The target was the divalent-cation tolerance protein CutA.

Target sequence: MDSPVLVYTTWPKMETAAGAGQALVERKLAACVNIMPEMVSIFPWRGRVEEVREVVMIIKTRQDRLEETMSAVAEMHPYDTPAVLALPLMAVHPGYAKWIVEETTEA

Starting nanobody sequence: EVQLVESGGGVVQPGGSLRLSCVASRIIVSEHLMAWYRQTPGNQRDWLATISNKAATFYADSVKGRFTVSRDNAKNTVYLQMNSLRPEDTALYYCRDVDTGYWGQGTLVTVSS

In silico complex, binder last:
Amino acid sequence: MDSPVLVYTTWPKMETAAGAGQALVERKLAACVNIMPEMVSIFPWRGRVEEVREVVMIIKTRQDRLEETMSAVAEMHPYDTPAVLALPLMAVHPGYAKWIVEETTEA
Amino acid sequence: EVQLVESGGGVVQPGGSLRLSCVASRIIVSEHLMAWYRQTPGNQRDWLATISNKAATFYADSVKGRFTVSRDNAKNTVYLQMNSLRPEDTALYYCRDVDTGYWGQGTLVTVSS
Repeated sequence: MDSPVLVYTTWPKMETAAGAGQALVERKLAACVNIMPEMVSIFPWRGRVEEVREVVMIIKTRQDRLEETMSAVAEMHPYDTPAVLALPLMAVHPGYAKWIVEETTEA
Repeated sequence: EVQLVESGGGVVQPGGSLRLSCVASRIIVSEHLMAWYRQTPGNQRDWLATISNKAATFYADSVKGRFTVSRDNAKNTVYLQMNSLRPEDTALYYCRDVDTGYWGQGTLVTVSS
């Protein structure tokens, strides 16, 4: 039985995230994506601490689509080294888990 | 502001080919996520193909193997090569700069015998 999994990723702009999310869903690499419109990233870069405003995307997919989904996110991402992280799920509502698997199954 | 101008649409027989062009101003297409969409009357715009700043390409299942997205950085132009055209490909075709959300005005493709 294939398990649902989340992918956490961040994007510089809502529009880019939404466009990438649409491609992921259309290709059945994601059952859906959720995009949170603003967060503040604080991180070291080239010897300085940077602060930028970005958006967070959560991707709902299945385990056997995970590598392909992470690769597609990285290839569409404007950064050379984007934040793309898989998050395991301890539990999922059974009906929701079924829906994720169905929407990430190629016809 | 960003301007995207599509061209290359027209009337073509089933099985034929067309190449659409999208000339951009005030952005550098090789630095943006660029996409093609199409729209039939009464429907939402359907995503077709994407080319990333890393030159990676992605296609909707309905056009995979028949359509190819590419770009010419010197001309700041994105292309959609459409082969093996079918009557259901008849639509208004749009270029989009995904990073800015701007759309072109579209170019009409009609596939009929």

All structures and outcomes described here came from computation, and none was measured.

## Mutant 1: K54W + D99E

The binder's Lys54, in CDR2, hydrogen-bonded to the backbone of target Ala74, His77 and Tyr79 and rested against Glu75. Its Asp99, in CDR3, hydrogen-bonded to target Thr16 and, through its own backbone, to Lys13.

If the binder took on K54W + D99E, its engagement with CutA was predicted to be impaired, so the starting design remained the parent. No reliable binding geometry emerged. Tryptophan probably could not reach several backbone carbonyls as lysine's ammonium group can, although the longer glutamate may also have fitted poorly.

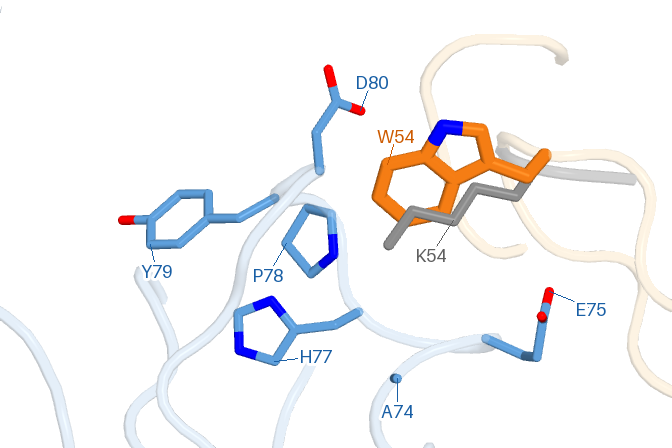
K54W overlaid on the parent's pose near target Ala74, His77 and Tyr79, with the old side chain gray, the new one orange and target residues blue. These views use one predicted model apiece and draw its polar contacts as dashes; the discussion ignores those that don't recur across predictions.

## Mutant 2: T100S

Thr100, in the binder's CDR3, only grazed target Lys13 and Glu15. As far as predicted binding went, T100S was beneficial, and this mutant became the parent. Ser100 made the same light contacts, which left the benefit of losing a methyl group unexplained.

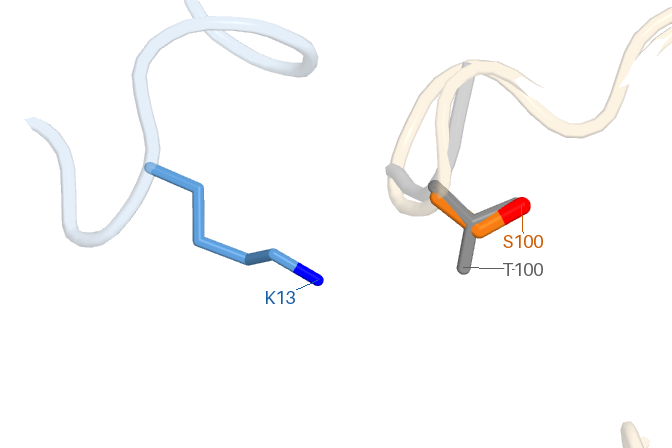
T100S beside target Lys13.

## Mutant 3: K54R + F58L + Y59H + S100D

Along with Lys54, this mutant replaced the binder's Phe58, which lay against target Ala72, Glu75 and Met76. Binder Tyr59 merely brushed target Arg27, and Ser100 was similarly peripheral.

The predicted effect was much poorer engagement than the parent's, and no dependable complex was obtained. Arginine's broader tip may have mismatched the target backbone, or leucine may have covered the helix less well than an aromatic ring.

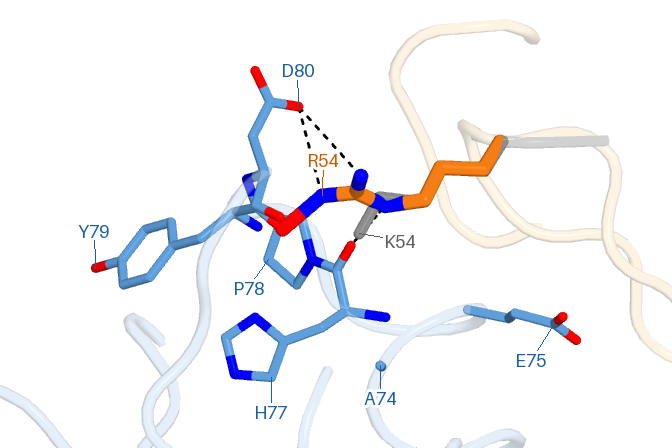
K54R near target Ala74, Glu75, His77 and Tyr79.

## Mutant 4: L33M + D99S + S100Q + G101S

The binder's Leu33, in CDR1, made nonpolar contact with target Ala20 and Met76. In CDR3, Asp99 bonded to target Lys13 and Thr16, while Ser100 and Gly101 skimmed target Glu15.

Owing to these mutations, the modelled complex weakened greatly, and the binder's position became uncertain. A more flexible side chain at 33 or the missing carboxylate at 99 could have contributed.

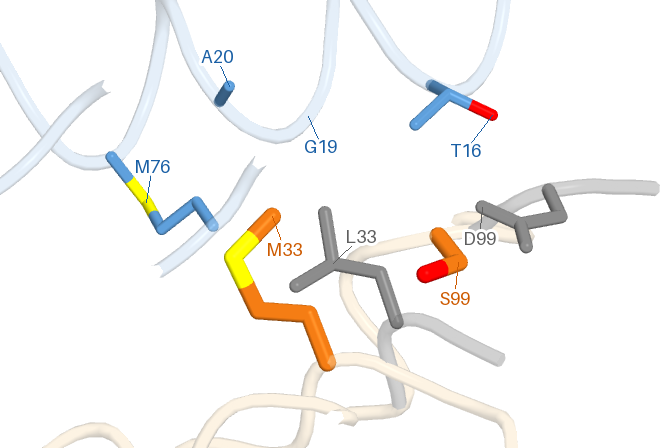
L33M and D99S with target Thr16, Gly19, Ala20 and Met76.

## Mutant 5: N53G + D99N

In the parent, Asn53 of CDR2 lightly touched target Glu75, His77 and Pro78, while Asp99 held target Lys13 and Thr16.

In sum, N53G + D99N was a large predicted setback, with no trustworthy contacts to inspect. Asparagine kept aspartate's size but not its charge, which may matter near a lysine, and glycine may have loosened CDR2.

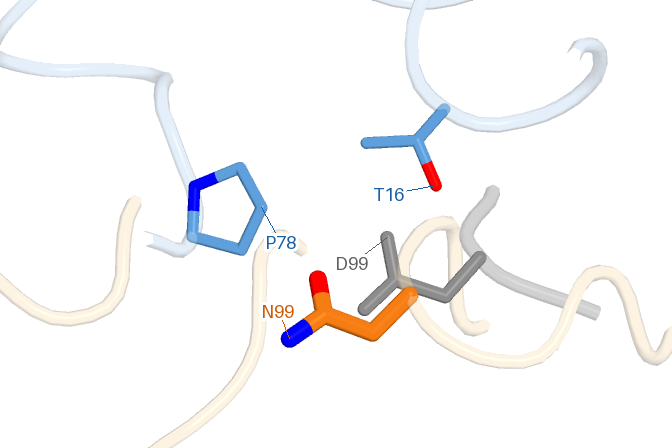
D99N, shown with target Thr16 and Pro78.

## Mutant 6: L33N + Y59F

These mutations put an amide in place of binder Leu33, which sat against target Ala20 and Met76, and took the hydroxyl from binder Tyr59, near target Arg27.

Much weaker binding was computed, and the mutant found no well-defined placement. Burying a polar group against nonpolar side chains was a plausible cost, though Y59F was never tested alone.

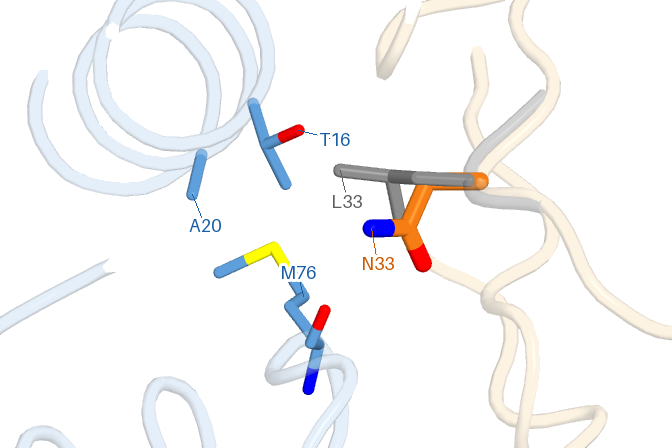
L33N overlaid on the parent's pose beside target Thr16, Ala20 and Met76.

## Mutant 7: N53F + K54L + F58I + D99N

Besides the lightly engaged Asn53, this mutant altered three firm binder contacts: Lys54 on the target backbone, Phe58 on the helix bearing target Met76, and Asp99 at target Lys13 and Thr16.

With all four mutations, engagement was expected to be severely impaired. No convincing complex formed. Leucine's side chain cannot donate hydrogen bonds, so the loss of lysine's bonds was one likely cause among several.

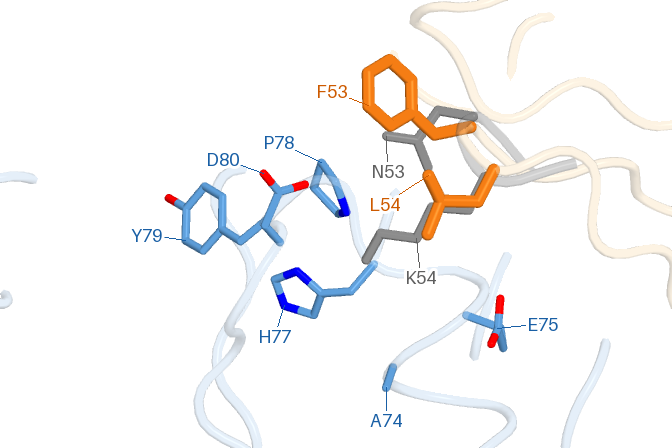
K54L and N53F overlaid on the parent's pose near target Ala74, His77, Pro78 and Tyr79.

## Mutant 8: S52R + A56V

Two small CDR2 residues met target Glu75: Ser52 hydrogen-bonded to its backbone, and Ala56 leaned against it.

For predicted binding, S52R + A56V was highly detrimental. The new contacts could not be established, but the larger side chains may have lacked room where the loop approached the target helix.

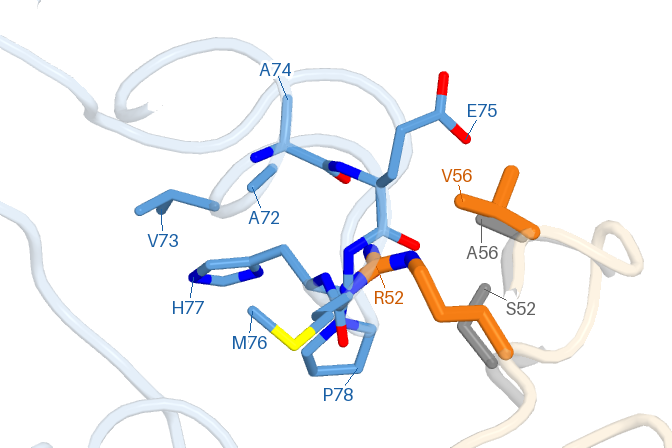
S52R and A56V overlaid on the parent's pose along target Ala72 to Pro78.

## Mutant 9: V29I + V98N

The binder's Val29, in CDR1, had no lasting contact with CutA. Its Val98, in CDR3, lay against target Gly19 on a helix.

The predicted effect on engagement was a large improvement, and this mutant became the parent. Asn98 still covered Gly19, and its backbone now hydrogen-bonded to both the backbone and side chain of target Thr16. Binder Asp99 exchanged its bond to Thr16 for packing and a salt bridge with target Lys13, while binder Leu33 gained contact with Thr16. Asparagine may have let CDR3 settle differently than β-branched valine had. Ile29 stayed off the target, but an indirect contribution could not be excluded.

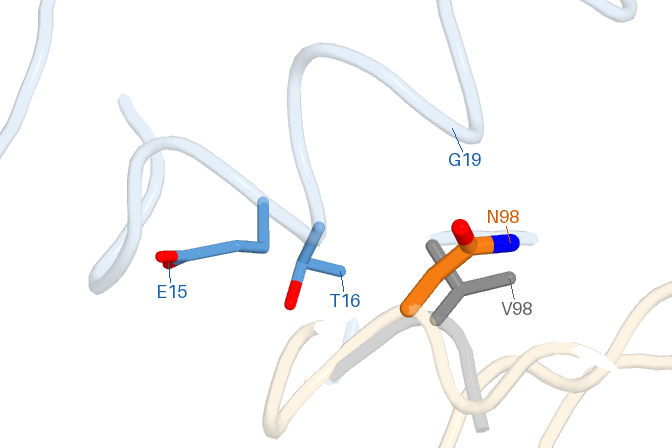
V98N beside target Glu15, Thr16 and Gly19.

## Mutant 10: A55G + A56G

Adjacent CDR2 alanines lost their methyl groups. Ala55 had no persistent target contact, whereas Ala56 rested on target Glu75.

As a result, the predicted complex weakened sharply, and the parent was kept. Gly55 grazed Glu75, and both Ser52 and the Gly56 backbone gained hydrogen bonds to it. Binder Tyr37 and Phe58 also picked up target Gln22 and Arg27, respectively. However, binder Leu33 lost its packing against target Thr16 and Ala20, as did Trp47 against target Gln22. The lost packing may have outweighed the new bonds.

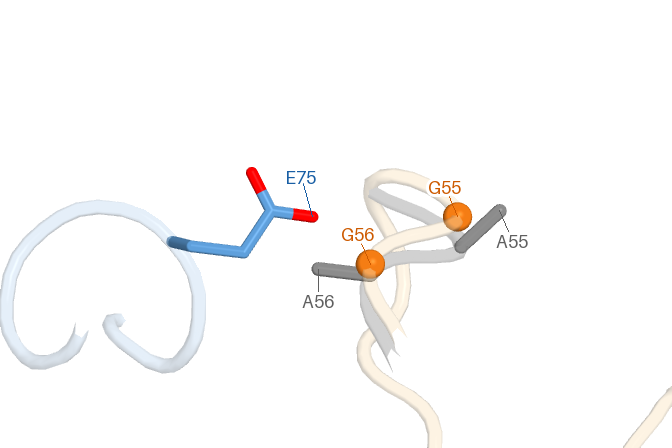
A56G and A55G beside target Glu75.

## Mutant 11: L33V + T50I + Y59F + G101V

The parent's Leu33 nestled among target Thr16, Gly19, Ala20 and Met76. Its Thr50, Tyr59 and Gly101 only brushed target Ala23, Arg27 and Glu15, respectively.

Overall, the combination was a major predicted setback and gave no reliable docking. Valine may have been too short to span the two target helices, or added bulk at 50 and 101 may have crowded the interface.

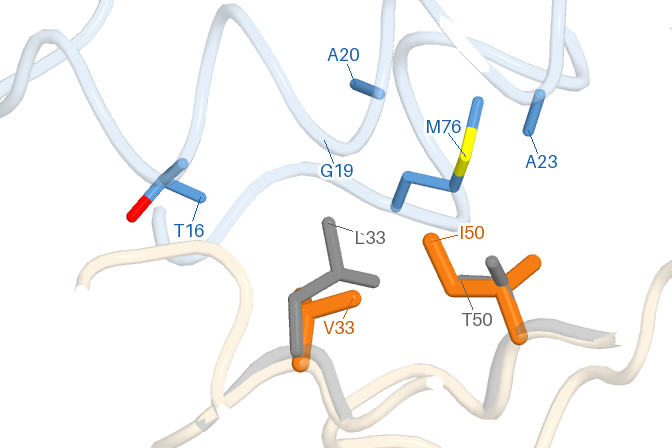
L33V and T50I overlaid on the parent's pose near target Thr16, Ala20, Ala23 and Met76.

## Mutant 12: E31K + H32D + T57G + N98A

The binder's Glu31 and His32 in CDR1 and Thr57 in CDR2 made no consistent target contact. Its Asn98 bonded to target Thr16 and covered Gly19.

Computed binding was far weaker. The first three positions still made no lasting contact, and Ala98 only skimmed target Glu15, Thr16 and Gly19. Binder Asp99 lost its salt bridge to target Lys13 and rested on Thr16 instead. This reversal of the gains in mutant 9 suggested that Asn98 organized CDR3, although N98A was not isolated.

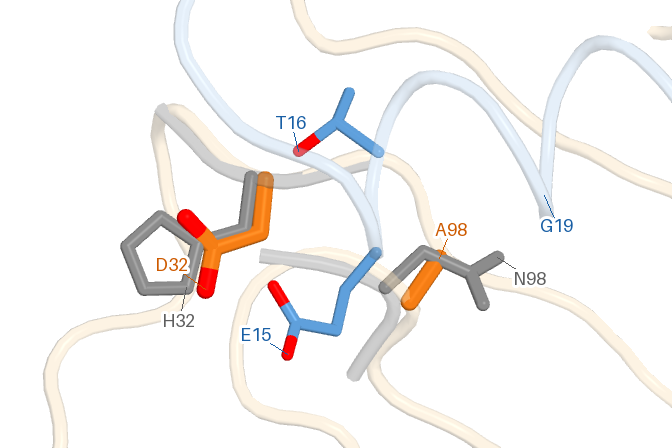
N98A and H32D, shown with target Glu15, Thr16 and Gly19.

## Mutant 13: A56G

This single mutation trimmed binder Ala56, which lay against target Glu75. If the binder took on A56G alone, its engagement was predicted to be greatly impaired. No clear binding geometry remained. In this parent, the methyl group may have supplied useful packing or restrained the loop.

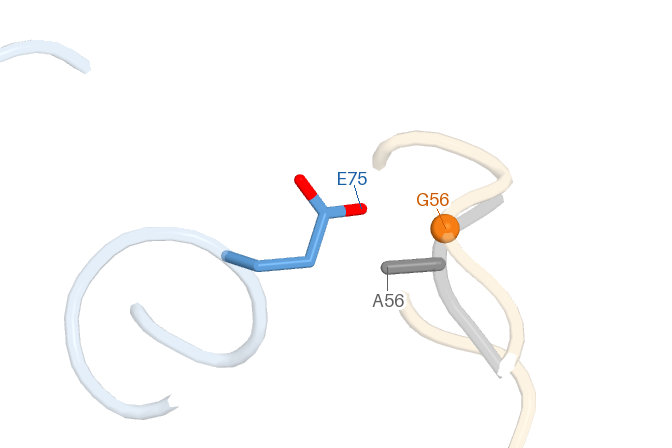
A56G beside target Glu75.

## Mutant 14: I28S + A56G

The same trimming beside target Glu75 was paired with a mutation of Ile28, a CDR1 residue without stable target contact.

As far as modelled binding went, the pair was strongly detrimental, and the binder again could not be placed reliably. Ser28 evidently did not compensate for Gly56.

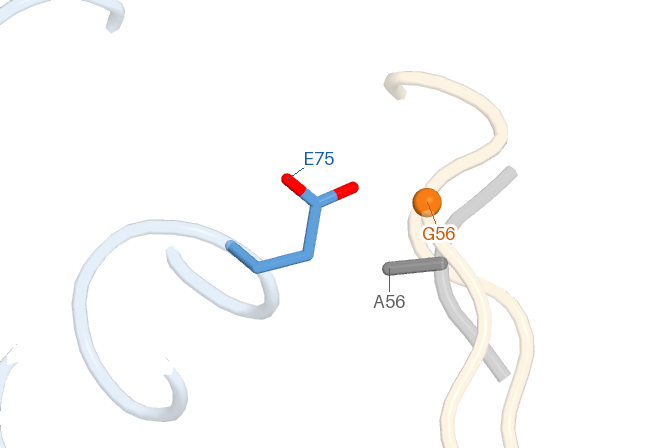
A56G in the double mutant, with target Glu75.

## Mutant 15: I28S + E31K + A55G + A56G

Of the binder's Ile28, Glu31, Ala55 and Ala56, only the last consistently touched the target, at Glu75.

The predicted effect of the four mutations was improved engagement, and this mutant became the parent. Gly55 grazed Glu75, the Gly56 backbone and Ser52 hydrogen-bonded to it, and Ser52 and Phe58 gained packing against it. Unlike in mutant 10, binder Leu33 and Trp47 kept their contacts.

Only I28S + E31K separated those two mutants, so the value of the glycines apparently depended on CDR1. Neither Ser28 nor Lys31 steadily touched CutA, and the contacts did not reveal how they helped.

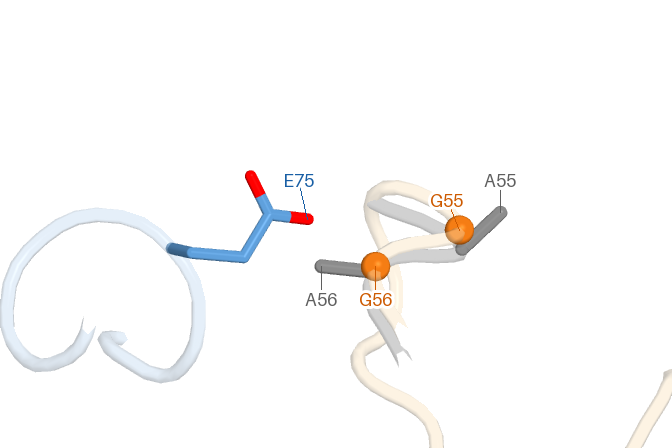
A56G and A55G in the quadruple mutant, with target Glu75.

## Mutant 16: N53H + K54L + G56V + Y59T

In the parent's CDR2, Lys54 still held the backbone of target Ala74, His77 and Tyr79, and Gly56 bonded to target Glu75. Asn53 and Tyr59 lightly touched target His77 and Arg27, respectively.

Taken together, the mutations were a large predicted setback, leaving no credible complex. Leucine could not replace lysine's hydrogen bonds, and valine may have distorted the loop at 56.

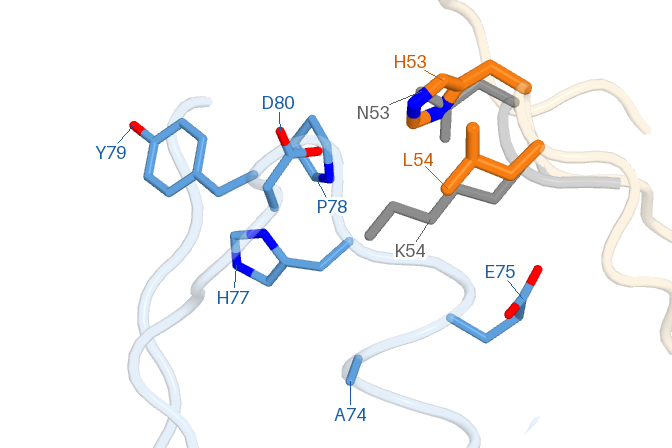
K54L and N53H overlaid on the parent's pose near target Ala74, His77, Pro78 and Tyr79.

## Mutant 17: K54R + G56Y + F58Y + Y59S

This mutant replaced the binder's backbone-gripping Lys54, its Gly56 at target Glu75, its peripheral Tyr59, and its Phe58, which covered target Ala72, Glu75 and Met76.

Owing to these mutations, the complex was predicted to weaken greatly, and the parent was retained. The new contacts were unresolved. Tyrosine may have been too bulky at 56, and arginine or the added hydroxyl at 58 could also have disturbed the fit.

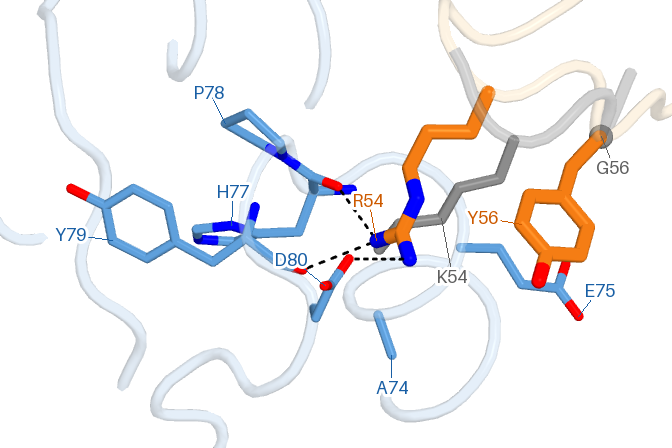
K54R and G56Y near target Ala74, Glu75, His77 and Tyr79.

## The final design

Mutant 15 was the best design overall. It carried I28S + V29I + E31K + A55G + A56G + V98N + T100S, had a confidently modelled interface, and was predicted to bind far better than the starting nanobody.

Final sequence: EVQLVESGGGVVQPGGSLRLSCVASRISISKHLMAWYRQTPGNQRDWLATISNKGGTFYADSVKGRFTVSRDNAKNTVYLQMNSLRPEDTALYYCRDNDSGYWGQGTLVTVSS

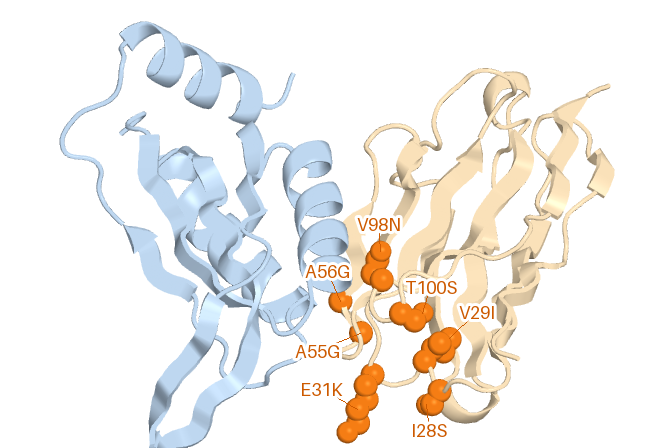
The final complex, with CutA pale blue, the binder pale orange and side chains that differ from the start as orange spheres.

## What CutA wanted from a binder

The predictions favored a nonpolar center flanked by polar contacts. In the center, binder Leu33 met target Thr16, Ala20 and Met76, and binder Phe58 covered target Ala72, Glu75 and Met76. Framework Trp47, which was never mutated, lay along target Gln22, Ala23, Glu26 and Arg27.

On one flank, they favored Lys54 donating hydrogen bonds to the target backbone, with small residues at binder positions 52 and 56 beside target Glu75. On the other, they favored Asn98, its backbone bonded to target Thr16, and Asp99 paired with target Lys13, followed by serine rather than threonine at 100.

The predictions disfavored every mutant that replaced binder Leu33, Lys54, Phe58 or Asp99, even conservatively, or put bulk at 52 or 56, although these mutations always came with others. Glycine at 56 was disfavored on its own and favored only together with I28S + E31K + A55G.